Q: The target is an HTH arsR-type domain-containing protein from Alphaproteobacteria: MQKLFKALASEPRRRILSYLAAEPLTVGEIADNFEMTLPSISRHLALLKEAGLVREQKRGQYVLYSLAKERLADQLYEFLAPFCPDAQRITDERGRKGGRSKARALN

The starting nanobody is: EVQLVESGGGLVQAGGSLRLSCAASGFTSSPPYMYWYRQAPGKEREWVAAISRGGRTYYADSVKGRFTISRDNSKNTVYLQMNSLKPEDTAVYYCNVLNYDSDGNLVDYWGQGTQVTVSS

Modelled complex:
């Protein structure tokens, strides 16, 4: 949980996540939206990956980054559960359904 | 329901040209990336080219300067213009889209493939 909040505390990392929410992107495509160097963007992506918020996937000669939407949602719901009974029920239902329904994605 | 339908394959002599098409349907918006892959008999499937929604293009080294990828976002169709074809380009060519599904999972969608055969 501390890695999640550390990752989200950075404005550039929150902006990177918002771009990846719309579509998967390469590091160069992400960098096109910032006045930052490619190494700087790559460091932010490494921190997001360590927090479990993004995934990388090789596509030919390029690495494509995507948002791990289910992991972000699960971590936030887990944090909210002690503060709200409805959030706890939603988190429990998502965890139960998410664990069993992935088997059909193998087509 | 997502469907990808390739067309335009066939038999051609070395040095010839072919144009492949892939019509994508069932997406709520234009896919962010559309890809071409190919698979020769007994070999693993390999990436050939990619194009973003904004028109940014990418090519494998083996096809640079000979192949051109393009797309028509209004028709959700991707094209592959293949020039100066070589026998080593013989393969089944597949259209591919990588995108989020309705649950937010990252999913690969594949077409059935179209055969390209280049005779020497």
């Amino acid at each position: 949980m501390q890695k999640l909040f550390k990752a989200l505390a950075s404005e550039p990392r929150r902006r990177i996540l918002s771009y990846l929410a719309a579509e998967p992107l390469t590091v160069g495509e992400i960098a096109d939206n910032f006045e930052m160097t490619l190494p700087s963007i790559s460091r932010h992506l490494a921190l997001l990956k360590e927090a479990g918020l993004v995934r990388e996937q090789k596509r030919g000669q390029y690495v494509l980054y995507s948002l791990a939407k289910e992991r972000l949602a699960d971590q936030l719901y887990e944090f909210l559960a002690p503060f709200c009974p409805d959030a706890q029920r939603i988190t429990d239902e998502r965890g139960r359904k998410g664990g069993r329904s992935k088997a059909r994605a193998l087509n | 329901e997502v469907q990808l339908v390739e067309s335009g394959g066939g038999l051609v002599q070395a040095g010839g040209s072919l144009r492949l098409s892939c019509a994508a349907s069932g997406f709520t918006s234009s896919p962010p990336y559309m890809y071409w892959y190919r698979q020769a008999p007994g070999k693993e499937r390999e990436w050939v080219a990619a194009i973003s929604r904004g028109g940014r293009t990418y090519y494998a080294d083996s096809v640079k300067g000979r192949f051109t990828i393009s797309r028509d976002n209004s028709k959700n169709t991707v094209y592959l213009q293949m020039n100066s074809l070589k026998p080593e380009d013989t393969a089944v060519y597949y259209c591919n889209v990588l995108n989020y599904d309705s649950d937010g999972n990252l999913v690969d969608y594949w077409g059935q493939g179209t055969q390209v055969t280049v005779s020497s």

A: Every structure and binding outcome here is a computed prediction, not a measurement.

Q: Numbering each chain sequentially, binder Tyr35 in CDR1 rests against target Arg59. Would Tyr35 to Glu mature affinity?

A: Yes, predicted affinity rises greatly, and this mutant becomes the parent sequence. Glu35 forms a salt bridge with target Arg59 and a hydrogen bond to Tyr62. Pairing the arginine's positive charge probably explains the gain.

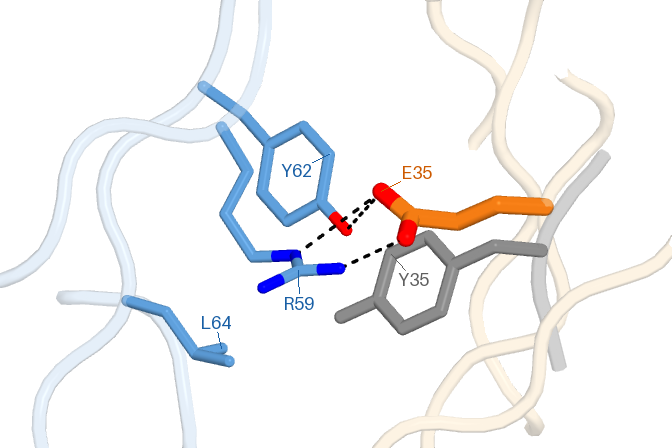
Tyr35 to Glu, with the old side chain gray, the new one orange, and target Arg59, Tyr62 and Leu64 blue. Here and below, any dashes link polar atoms that lie close in one sampled model; the text counts only contacts that most of the models share.

Q: In CDR3, Tyr100 hydrogen-bonds to the target backbone at Leu20 and Leu67, and Asp108 pairs with target Arg59. Does Tyr100 to Phe with Asp108 to Glu make a stronger binder?

A: No, it is predicted to bind about as well, so the parent sequence stays. The backbone bonds go, but the salt bridge survives, and new contacts in a shifted pose may compensate.

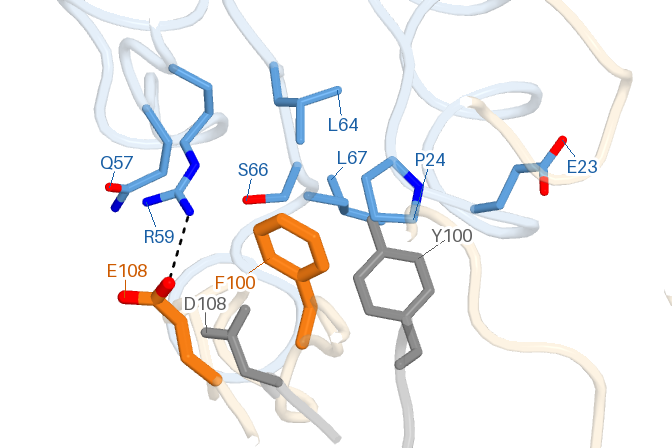
Tyr100 to Phe and Asp108 to Glu, near target Pro24, Arg59 and Ser66.

Q: Binder Ser102 has no steady target contact. Could Ser102 to Tyr weaken the interaction?

A: That is unlikely, as predicted binding stays similar. Tyrosine finds no lasting partner either, and the edit is not kept.

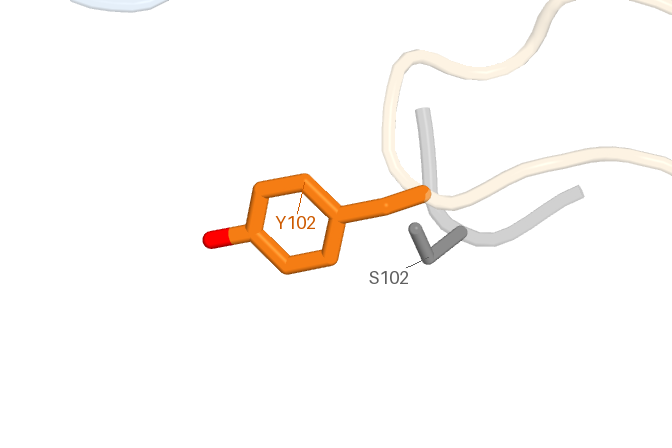
Ser102 to Tyr, with no target residue close enough to draw.

Q: Binder Tyr33 hydrogen-bonds to target Glu29, and binder Leu106 touches target Pro24. Is the mutant with Tyr33 to Phe and Leu106 to Asp expected to bind less well than the parent sequence?

A: Yes, it is predicted to bind less well. Phe33 cannot make that hydrogen bond, and Asp106 trades target Pro24 for a bond to Ser66. Either loss could be responsible.

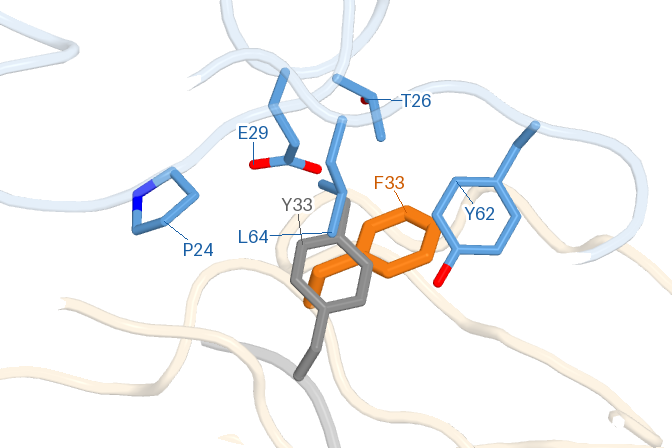
Tyr33 to Phe, near target Thr26, Glu29 and Tyr62.

Q: Asn96 in CDR3 hydrogen-bonds to target Arg59. What consequence does Asn96 to Trp have?

A: Predicted binding becomes much weaker. Tryptophan lies against that arginine without the bond, and binder Leu98 loses its contacts, suggesting that the large ring crowds the site.

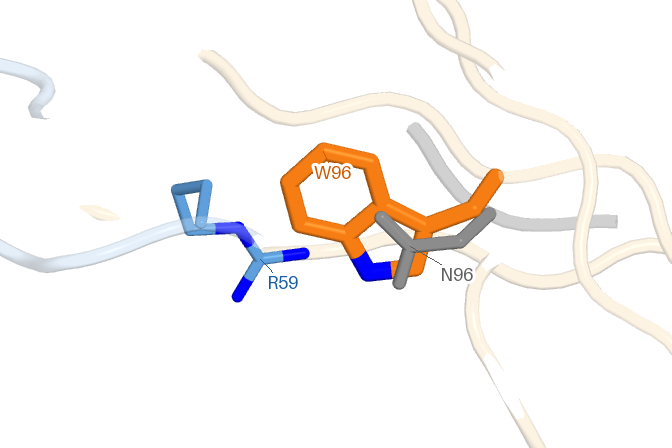
Asn96 to Trp, beside target Arg59.

Q: In CDR2, Tyr58 touches target Tyr62, and Tyr59 bonds through its backbone to target Gln61. Would Tyr58 to Lys with Tyr59 to Trp improve our hit?

A: No, it is a predicted setback. Lys58 gains a salt bridge to target Glu29, but hydrogen bonds to target Gln61 and Glu29 disappear, which may outweigh it.

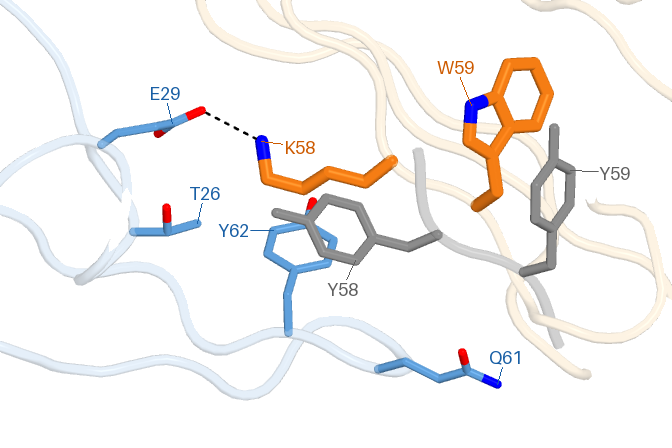
Tyr58 to Lys and Tyr59 to Trp, near target Glu29, Gln61 and Tyr62.

Q: Binder Pro32 touches target Glu23 and Pro24, while binder Glu35 and Tyr100 hold the target's Arg59 and backbone. Would Pro32 to Gly, Glu35 to Arg and Tyr100 to Pro together mature affinity?

A: No, predicted affinity erodes sharply, and no reliable pose emerges. Repulsion between binder Arg35 and target Arg59 is plausible, though the edits cannot be separated.

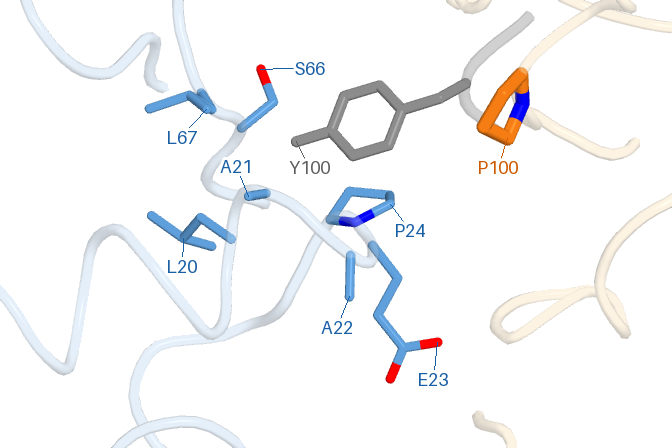
Tyr100 to Pro, overlaid on the parent sequence's pose, near target Leu20, Pro24 and Leu67.

Q: At those same arginine and backbone contacts, does Glu35 to Tyr with Tyr100 to Leu make a stronger binder?

A: No, it is predicted to be far weaker and cannot be placed with confidence. Reverting Glu35 removes a favorable charge, and leucine lacks the hydroxyl for the backbone bonds, so both may contribute.

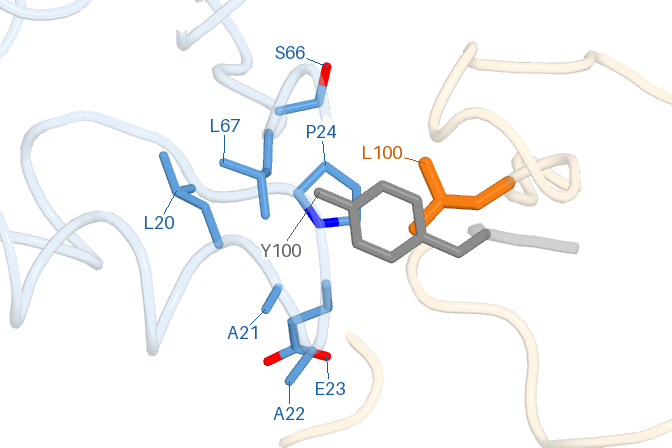
Tyr100 to Leu, near target Leu20, Pro24 and Leu67.

Q: Binder Pro32 touches target Glu23 and Pro24, and binder Tyr33 and Ser52 hydrogen-bond to target Glu29. Could Pro32 to Phe, Tyr33 to Ile and Ser52 to Ala together weaken the interaction?

A: That is unlikely; they are predicted to strengthen it, and this mutant becomes the parent sequence. The pose shifts, with Phe32 on target Glu23 and Pro24, and Ile33 on target Tyr62 and Leu64. Both hydrogen bonds go, so better nonpolar fit may be the reason, though no single edit can be credited.

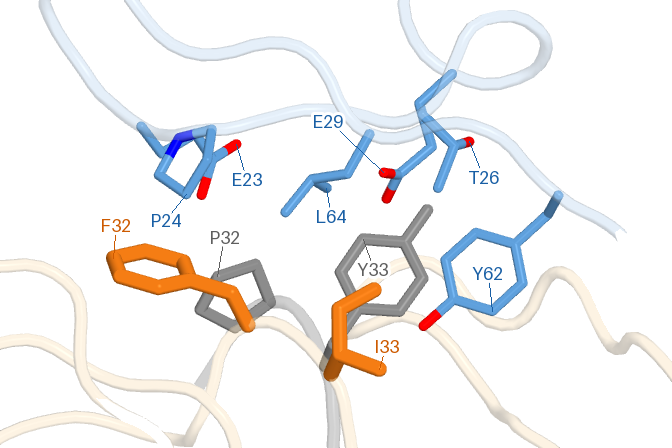
Tyr33 to Ile and Pro32 to Phe, near target Pro24, Tyr62 and Leu64.

Q: Leu106 in CDR3 rests on target Pro24. Is the Leu106 to Phe mutant expected to bind less well than the parent sequence?

A: Yes, its predicted binding is weaker. The ring keeps target Pro24 and adds Ser66, so the contacts do not explain the decline.

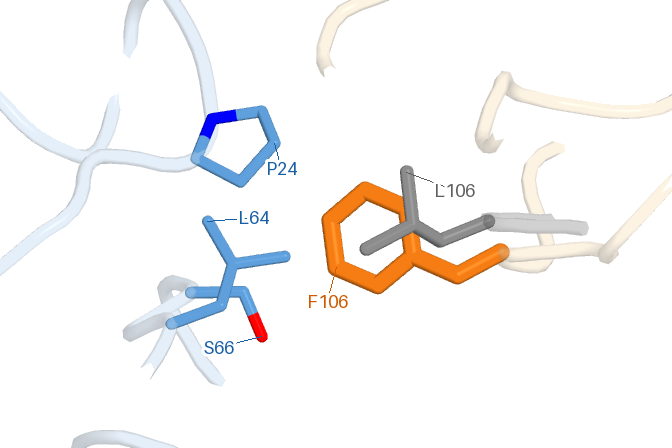
Leu106 to Phe, near target Pro24, Leu64 and Ser66.

Q: Binder Ile33 touches target Tyr62 and Leu64, while binder Glu35 and Arg53 pair with target Arg59 and Glu23. What follows from Ile33 to Phe, Glu35 to Trp and Arg53 to Lys?

A: Predicted binding becomes much weaker, with no trustworthy pose to inspect. Replacing the acid beside target Arg59 with a bulky ring is one suspect.

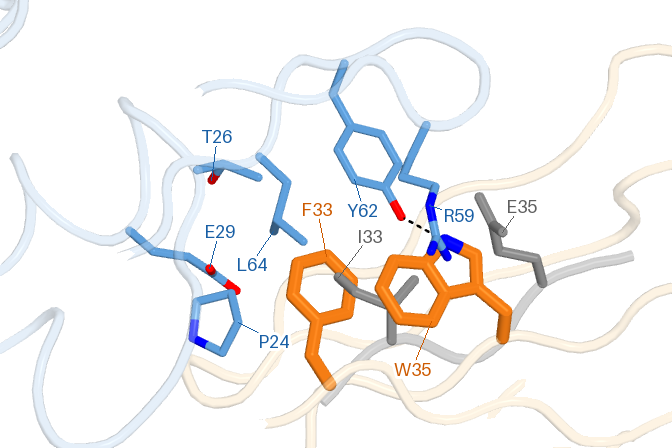
Ile33 to Phe and Glu35 to Trp, near target Arg59, Tyr62 and Leu64.

Q: Binder Phe32 lies on target Glu23 and Pro24, and binder Asp103 has no steady partner. Would Phe32 to Tyr with Asp103 to Ser improve our hit?

A: No, it is a lateral change in the predictions and is not kept. Tyr32 makes the same contacts and Ser103 stays free, which probably explains the tie.

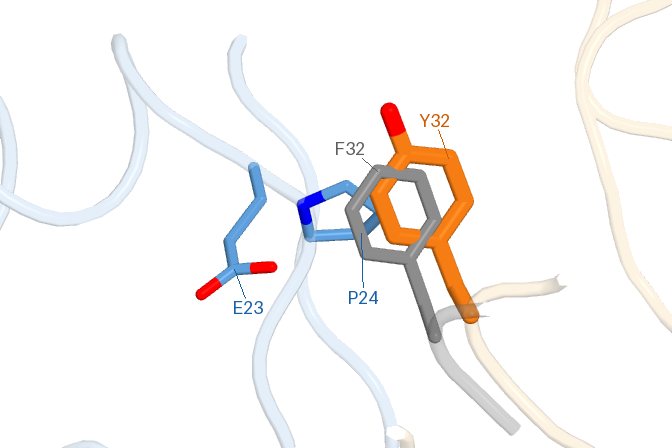
Phe32 to Tyr, beside target Glu23 and Pro24.

Q: Binder Ala50 touches target Tyr62, binder Tyr59 grazes target Gln61, and binder Leu98 grazes target Arg59 and Leu64. Would Ala50 to Val, Tyr59 to Trp and Leu98 to Ile mature affinity?

A: No, predicted affinity erodes. Ile98 makes fuller contact and the other two keep their partners, leaving no clear cause. Trp59 also appears in an earlier mutant predicted to be weaker, but never alone.

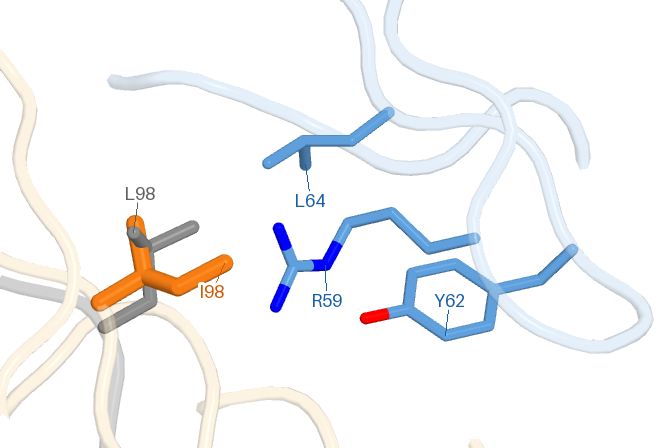
Leu98 to Ile, near target Arg59, Tyr62 and Leu64.

Q: Binder Leu98 has only those light contacts, Tyr100 now just brushes target Pro24 and Lys69, and binder Ser102 is free. Do Leu98 to Met, Tyr100 to Arg and Ser102 to His make a stronger binder?

A: No, it is expected to bind about as well, so the parent sequence stays. Met98 meets target Leu64, perhaps offsetting the positive Arg100 near target Lys69, while His102 stays free. Binder Tyr100 may also matter less in this pose.

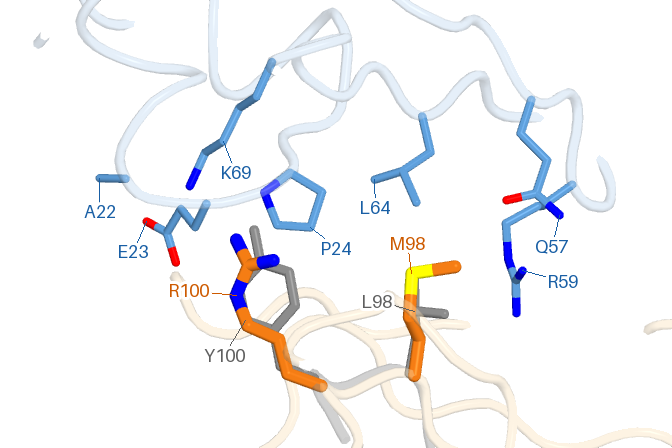
Tyr100 to Arg and Leu98 to Met, near target Pro24, Leu64 and Lys69.

Q: Binder Leu98 skims target Arg59 and Leu64, and binder Leu106 touches target Pro24. Could Leu98 to Val with Leu106 to Phe weaken the interaction?

A: That is unlikely; the pair is predicted to strengthen it, and this mutant becomes the parent sequence. Val98 sits against target Arg59, and Phe106 spreads across target Pro24, Gln57, Leu64, Tyr65 and Ser66. Since Phe106 alone is unfavorable, the smaller valine probably makes room for the ring.

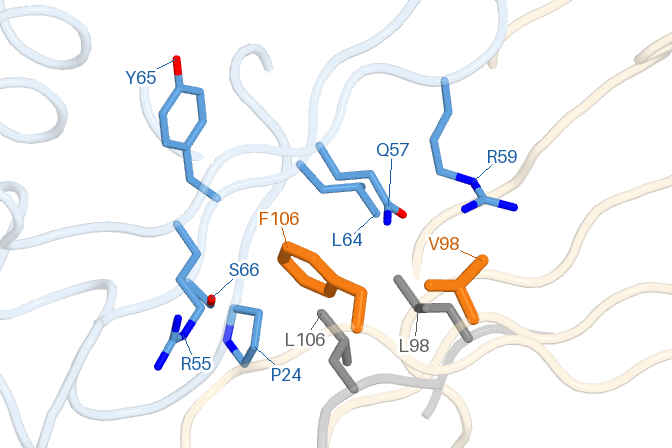
Leu106 to Phe and Leu98 to Val, with the old binder overlaid on the new pose, near target Pro24, Arg59 and Leu64.

Q: Binder Phe32 now touches target Pro24, Leu25 and Leu64. Is the Phe32 to Tyr mutant expected to bind less well than the parent sequence?

A: Yes, its modelled binding is weaker. Tyr32 hydrogen-bonds to target Glu29 and the backbone from Pro24 to Thr26, but loses packing against Leu25. The hydroxyl, tolerated earlier, may now cost more to bury than its bonds repay.

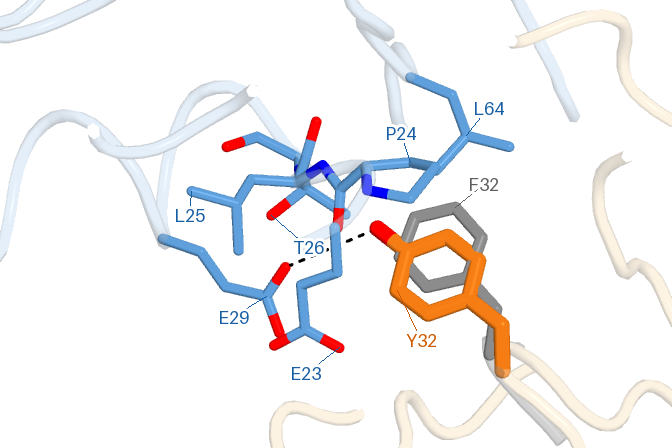
Phe32 to Tyr, near target Pro24, Leu25, Thr26 and Glu29.

Q: Binder Phe32 and Phe106 both cover target Pro24 and Leu64, and binder Val98 touches target Arg59. Would Phe32 to Pro, Val98 to Leu and Phe106 to Leu improve our hit?

A: No, it is a predicted setback. The restored residues still reach target Pro24, Arg59 and Leu64, but not Leu25, Gln57, Tyr65 or Ser66. The narrower coverage probably accounts for it.

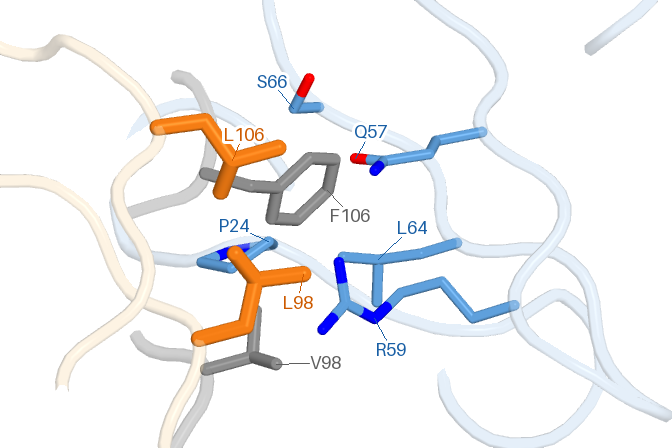
Phe106 to Leu and Val98 to Leu, with the old binder overlaid on the new pose, near target Pro24, Arg59 and Leu64.

Q: Which design is best overall?

A: It carries Pro32 to Phe, Tyr33 to Ile, Tyr35 to Glu, Ser52 to Ala, Leu98 to Val and Leu106 to Phe. Its interface is modelled confidently, and it is predicted to bind far better than the start: EVQLVESGGGLVQAGGSLRLSCAASGFTSSPFIMEWYRQAPGKEREWVAAIARGGRTYYADSVKGRFTISRDNSKNTVYLQMNSLKPEDTAVYYCNVVNYDSDGNFVDYWGQGTQVTVSS

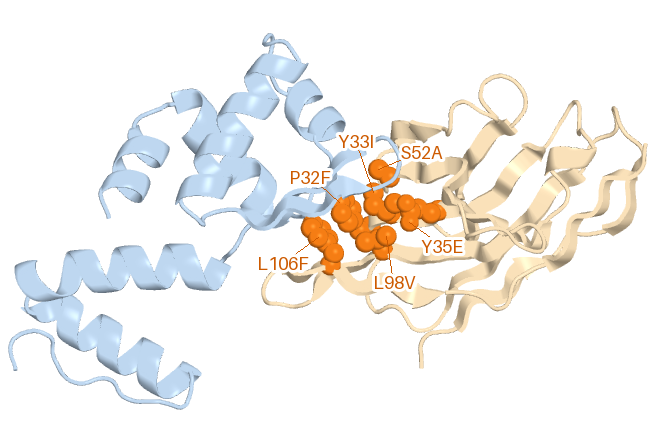
The final complex, with the target pale blue, the binder pale orange and the changed side chains as orange spheres.

Q: What does this target want from a binder?

A: Most clearly, the predictions favor an acid at binder position 35 facing target Arg59, which binder Tyr37, Asn96 and Asp108 also hold through polar contacts. They favor nonpolar cover over target Pro24, Tyr62 and Leu64, supplied by binder Phe32, Ile33 and Phe106, the last only alongside the small Val98. Binder Trp47 and Tyr58 also lie against target Tyr62, while binder Arg53 and Arg56 pair with target Glu23 and Asp32.

The predictions disfavor tryptophan at binder position 96, and a hydroxyl at 32 once that ring sits against target Leu25. Every mutant that gives up Glu35 fares far worse, although each carries other edits too. Extra hydrogen bonds or salt bridges do not reliably improve predicted binding when they displace existing contacts.